Interviewer: What is the target, and where does the binder sit?

Designer: It is a SiaC family regulatory phosphoprotein domain-containing protein from Bacteroidota. The binder, a nanobody, sits on a mostly helical surface where acidic side chains border a hydrophobic patch. All structures and outcomes here are computed, not measured.

Interviewer: The target sequence is: MNPIKIEGTEDTPAVCLDKTIGVFEVSGRSLPEDAAGFYAPILKWLENYAADPNPKTEFTIKLEYFNTASSKLLLDLLTRLEKISNAKILWYSYEDDEDMQEAGQEFSELVEVPFELKNF

The starting nanobody is: QVQLVESGGGMVQPGGSLRLSCAASGFTVSKYRMSWVRRAPGKGPEWVSYIARVLGLLLYADSVKGRFTISRDNAKNTLYLQMNSLKPEDTALYYCARIRLTPKGKDYWGQGTQVTVSS

Predicted complex (target, then binder):
Amino acid sequence: MNPIKIEGTEDTPAVCLDKTIGVFEVSGRSLPEDAAGFYAPILKWLENYAADPNPKTEFTIKLEYFNTASSKLLLDLLTRLEKISNAKILWYSYEDDEDMQEAGQEFSELVEVPFELKNF
Amino acid sequence: QVQLVESGGGMVQPGGSLRLSCAASGFTVSKYRMSWVRRAPGKGPEWVSYIARVLGLLLYADSVKGRFTISRDNAKNTLYLQMNSLKPEDTALYYCARIRLTPKGKDYWGQGTQVTVSS
Repeated sequence: MNPIKIEGTEDTPAVCLDKTIGVFEVSGRSLPEDAAGFYAPILKWLENYAADPNPKTEFTIKLEYFNTASSKLLLDLLTRLEKISNAKILWYSYEDDEDMQEAGQEFSELVEVPFELKNF
Repeated sequence: QVQLVESGGGMVQPGGSLRLSCAASGFTVSKYRMSWVRRAPGKGPEWVSYIARVLGLLLYADSVKGRFTISRDNAKNTLYLQMNSLKPEDTALYYCARIRLTPKGKDYWGQGTQVTVSS
């Protein structure tokens, strides 16, 4: 399956989804004008990936910030990983960013996939 | 200074309803995860419901799903718990709480309001 590579902007995250090299990463800032439109190809990619996943999947979230519209799409994205055997979510936050740390903790309680809460 | 004051508890018969209120001061309730926690006689604390901070999702313990509804009124800075179809097992001291999600945070609790469900 073809990889997704989206270059980040000041208001949209960088995305790298590559089954062949085993990289699954969303990074930067998520304030897209059309959150549903931005995340739609990512959600579709993950749906297709879940049909024949790698033996291990480590999905990395390195977001410095995300708005309310993005939070709903992020929950949908992370929930898609529930159907993938041996999936894990790596949630990154700055050590002094309690808001992002609490967001990671809340997602970990809502999504039935193991989380590792890490620092940049 | 953070304060949480619960009210609305009392005695009801099985099948009855109560609405608990939690008046908050010293912070804005809509900016934090707000929880209801109960402590039955002889038992440790049991979470009942919360409103998530960043997603606004409403979460419930299995034992209360479909019977209890958590809500908040941002203009009044007040958290609510509507309790319907009450059972004797719901008898407890009910606390409003702002519970930390990280080891470095702080917990804030009200004094609790008693709910007693008996014939």

How do they meet?

Designer: With each chain numbered sequentially, binder R33 in CDR1 forms a salt bridge with target E109. In CDR2, R53 pairs with target D99 and E102, V54 rests on A103 and E106, L55 on S71 and L75, and L57 and L59 on L110. In CDR3, L101 and T102 lie along the acidic helix.

Interviewer: What does the binder change A52N do?

Designer: It is predicted to be very damaging. Alanine only grazes target E106, and with asparagine no reliable pose emerges. A polar amide may be hard to accommodate there.

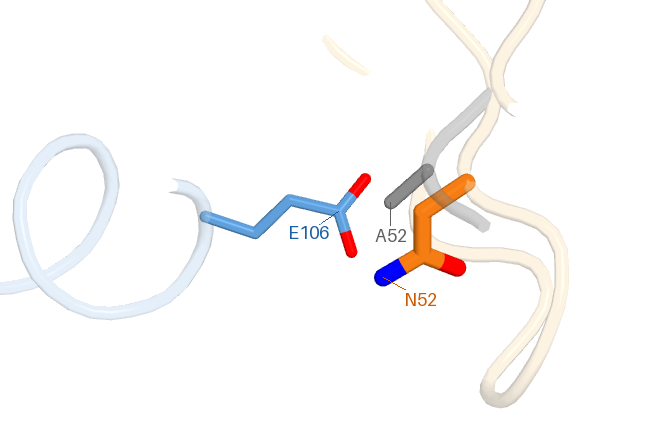
A52N is overlaid on the earlier pose near target E106, with the old side chain gray, the new one orange and target residues blue. Only one of the repeated predictions is pictured each time, with dashes for its possible hydrogen bonds; some don't hold up in repeat predictions, and the text doesn't count them.

Interviewer: And L57Y?

Designer: This variant is predicted to bind worse. Leucine leans against target L110. The larger aromatic ring may fit less well, though the variant's placement is uncertain.

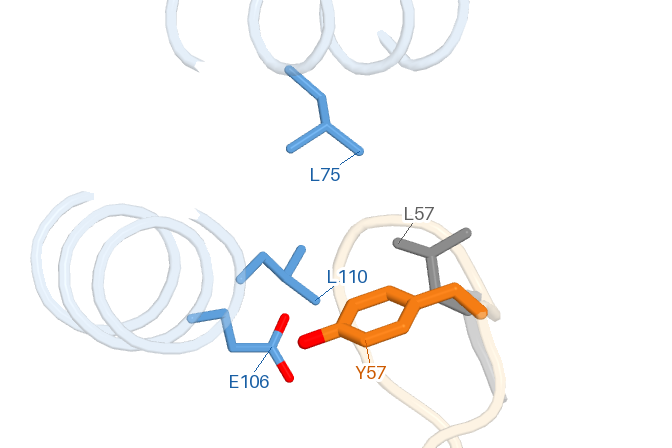
L57Y is shown with target L75, E106 and L110.

Interviewer: What about L101V in CDR3?

Designer: It is far inferior by the score. Leucine spans target E102, Q105 and E106. Valine may be too short to do so, but there is no dependable pose to confirm that.

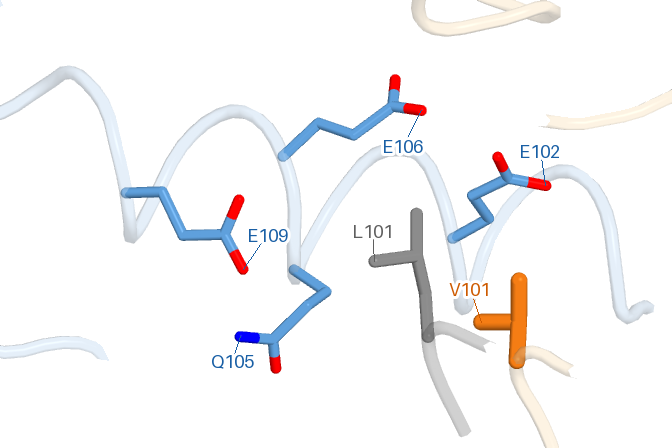
L101V appears beside target E102, Q105, E106 and E109.

Interviewer: How does V54I fare?

Designer: It is predicted to be advantageous and becomes the working design. Isoleucine keeps valine's contacts with target A103 and E106, including the backbone hydrogen bond, and also reaches F107 and L110. Its extra carbon probably fills hydrophobic space. Binder K104 also gains a hydrogen bond to the backbone of target E95.

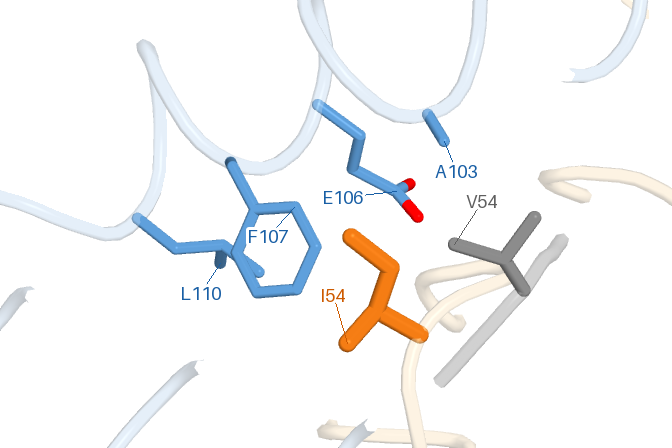
V54I is shown among target A103, E106, F107 and L110.

Interviewer: What happens with R33T in CDR1?

Designer: Predicted binding is much worse. In the working design, arginine forms salt bridges with target E106 and E109. Threonine has neither its charge nor its reach, and the variant cannot be placed with confidence.

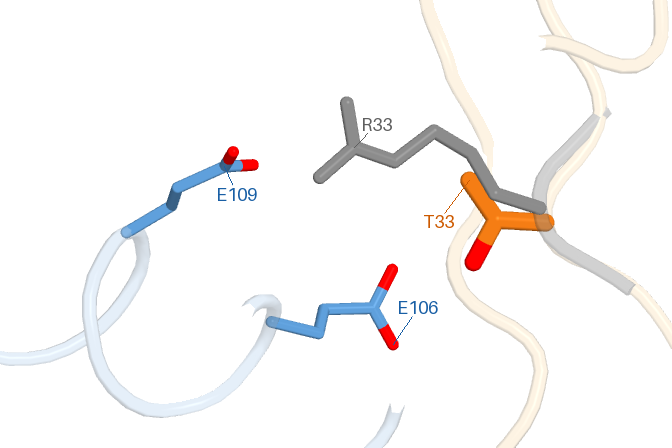
R33T is overlaid on the earlier pose near target E106 and E109.

Interviewer: And R33N?

Designer: That is predicted to be very harmful too. Asparagine hydrogen-bonds to target E102 and E106, but the salt bridges vanish, the pose shifts, and binder I54 leaves target F107 and L110. Both replacements suggest a need for a long, positive side chain.

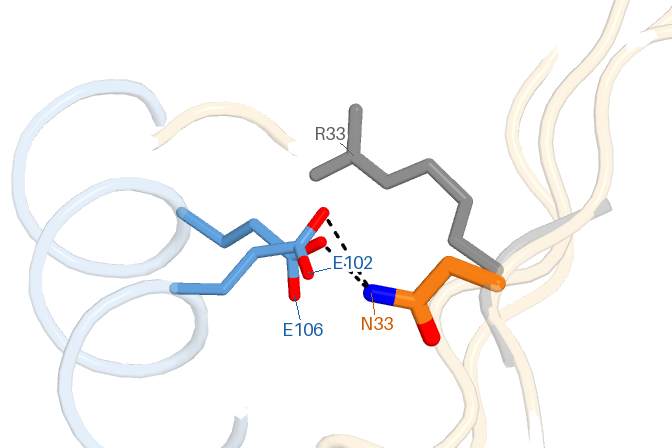
R33N appears with target E102 and E106, the old binder overlaid on the new pose.

Interviewer: What does I54Y do?

Designer: It is greatly inferior by the score. Isoleucine nestles among target A103, E106, F107 and L110, whereas tyrosine yields no trustworthy pose. Its ring is plausibly too bulky.

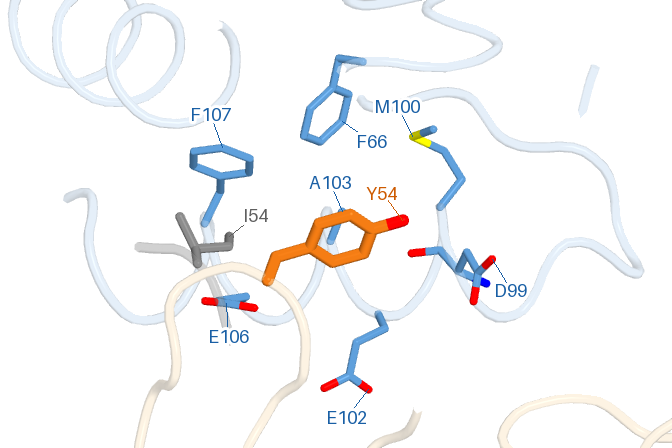
I54Y is shown with target residues including F66, A103, E106 and F107.

Interviewer: What about L57K+D107N?

Designer: The pair is predicted to be helpful, and both enter the working design. Lysine touches target L110 as leucine did, while binder position 107 has no lasting target contact before or after. Binder Y50 gains a hydrogen bond to target E109, R100 gains one to the E98 backbone, and L55 contacts L75, while K104 loses its bond. Both changes make the binder more positive, which may suit this acidic surface, but this variant cannot separate them.

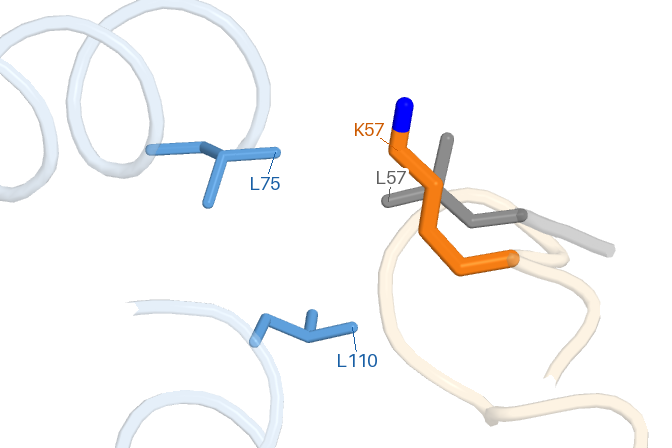
L57K appears beside target L75 and L110.

Interviewer: How does Y50W in CDR2 fare?

Designer: It is predicted to bind far worse. Tyrosine's hydrogen bond to target E109 is gone, and tryptophan meets target Y65 in a different pose. Either the missing hydroxyl or the added bulk could be responsible.

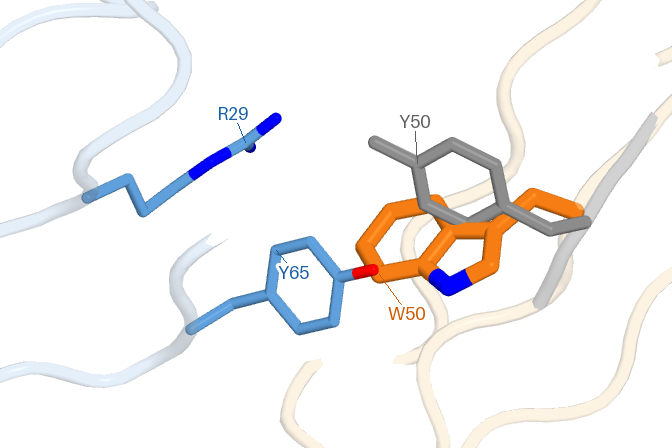
Y50W appears with target R29 and Y65, the old binder overlaid on the new pose.

Interviewer: And I54T?

Designer: It is predicted to be severely damaging. The binder adopts another pose, where threonine has no stable target contact. Alongside valine and tyrosine, this suggests that the patch around target F107 prefers a nonpolar side chain of isoleucine's size.

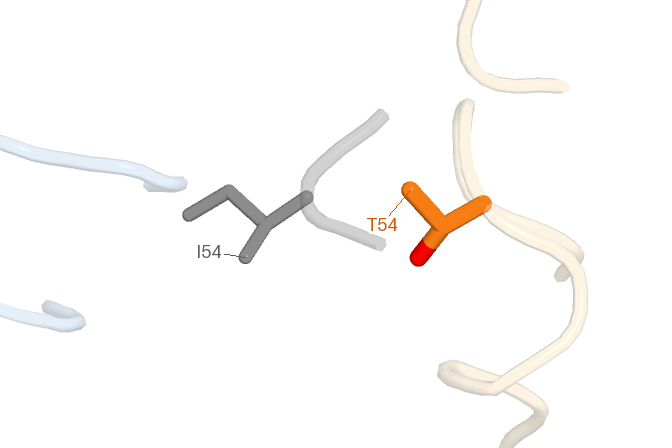
I54T is shown with the old binder overlaid on the new pose and no target residue near enough to draw.

Interviewer: What happens with R100T in CDR3?

Designer: By the score, it is far inferior. Arginine forms salt bridges with target E98, D99 and E102, while threonine merely brushes E102 and the pose shifts. The charge probably anchors this loop to the acidic cluster.

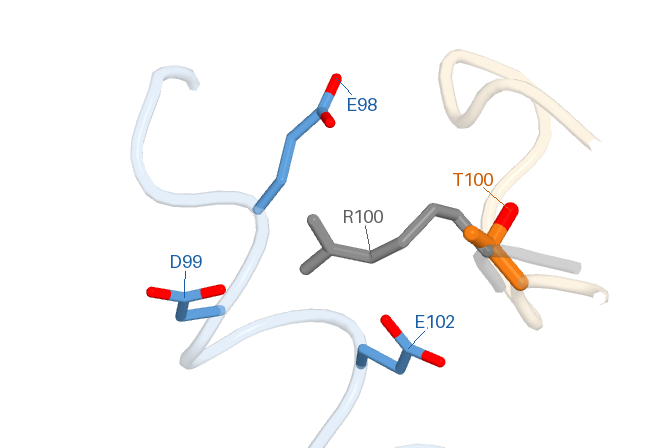
R100T is shown with target E98, D99 and E102.

Interviewer: What about R53Y?

Designer: It is predicted to be very harmful. The backbone hydrogen bond to target E106 survives, but the salt bridges to D99 and E102 do not. New packing by binder A52 and R100 apparently cannot compensate.

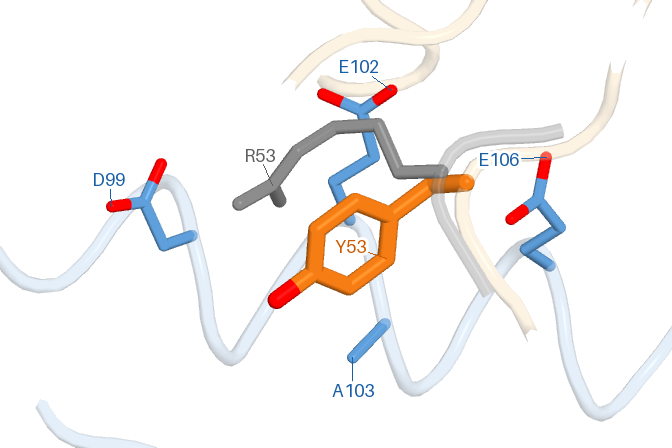
R53Y appears among target D99, E102, A103 and E106.

Interviewer: And P103K in CDR3?

Designer: It is predicted to be tolerated, with no clear gain, so the working design keeps proline. Proline hardly reaches target Q101, and lysine finds no steady partner, though binder T102 gains a hydrogen bond to target E98. Extra positive charge does not seem to help everywhere.

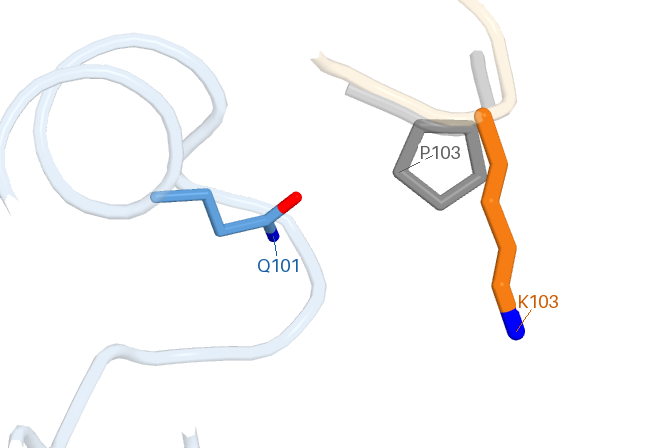
P103K is shown near target Q101.

Interviewer: What does A52L do?

Designer: This variant is predicted to bind better and becomes the working design. Where alanine grazed target E106, leucine settles against E106 and L110, and binder I54 now reaches target F66. Binder Y50 loses its bond to target E109, and L59 its contact with L110. Leucine probably supplies nonpolar packing that neither alanine nor asparagine offers.

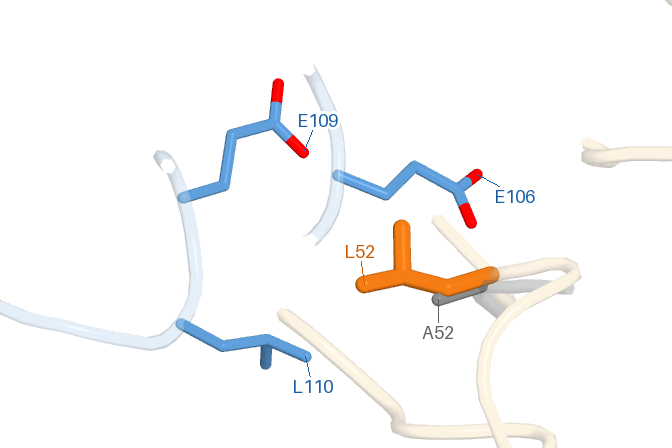
A52L appears beside target E106, E109 and L110.

Interviewer: How does K57W fare?

Designer: It is predicted to be highly damaging. Tryptophan keeps the contact with target L110 and adds L75, but binder I54 loses target F66 and L110. The large ring may gain its contact at that neighbor's expense.

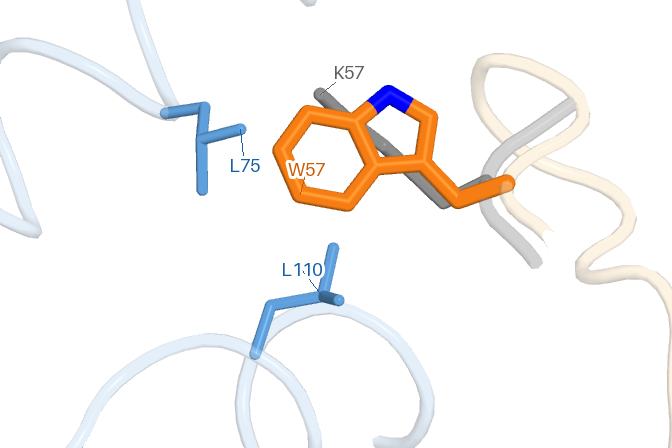
K57W is shown with target L75 and L110.

Interviewer: And K57L?

Designer: Restoring leucine is inferior by the score, so lysine stays. Both touch target L110, but with leucine, binder I54 loses target L110 and binder L55 loses target L75, although T102 gains a hydrogen bond. Lysine thus seems useful in itself, perhaps through its charge or flexibility.

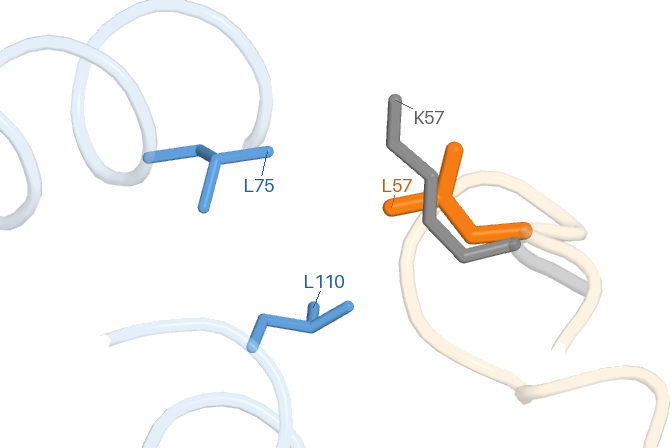
K57L is shown with target L75 and L110.

Interviewer: Which design is best overall?

Designer: The one carrying A52L+V54I+L57K+D107N. It is predicted to bind far better than the start, with a confidently modelled interface. Its sequence is: QVQLVESGGGMVQPGGSLRLSCAASGFTVSKYRMSWVRRAPGKGPEWVSYILRILGKLLYADSVKGRFTISRDNAKNTLYLQMNSLKPEDTALYYCARIRLTPKGKNYWGQGTQVTVSS

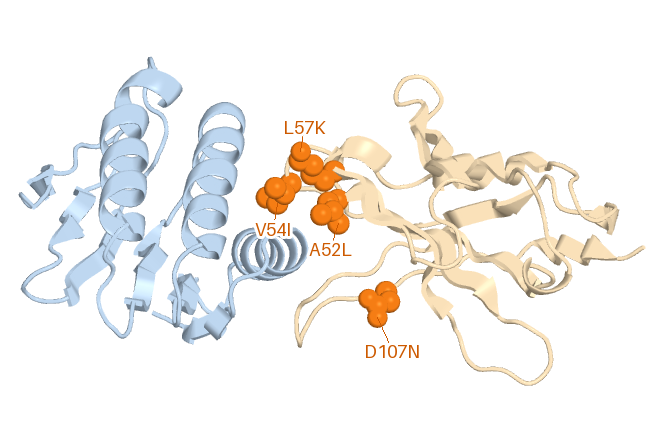
The final complex has the target pale blue, the binder pale orange and the changed side chains as orange spheres.

Interviewer: What does this target want from a binder?

Designer: The predictions favor arginines around a closely fitted aliphatic center. Binder R33 pairs with target E106 and E109, R53 with D99 and E102, and R100 with E98, D99 and E102. Binder L52 and I54 together cover target F66, A103, E106, F107 and L110, with binder L55 alongside on S71, K72 and L75.

On the binder, they also favor lysine at 57 and leucine's length at 101. N107 is carried along without being tested alone, and position 103 accepts lysine. They disfavor neutral replacements for those arginines, small polar residues at 52 or 54, aromatic rings at 54 or 57, and tryptophan at 50.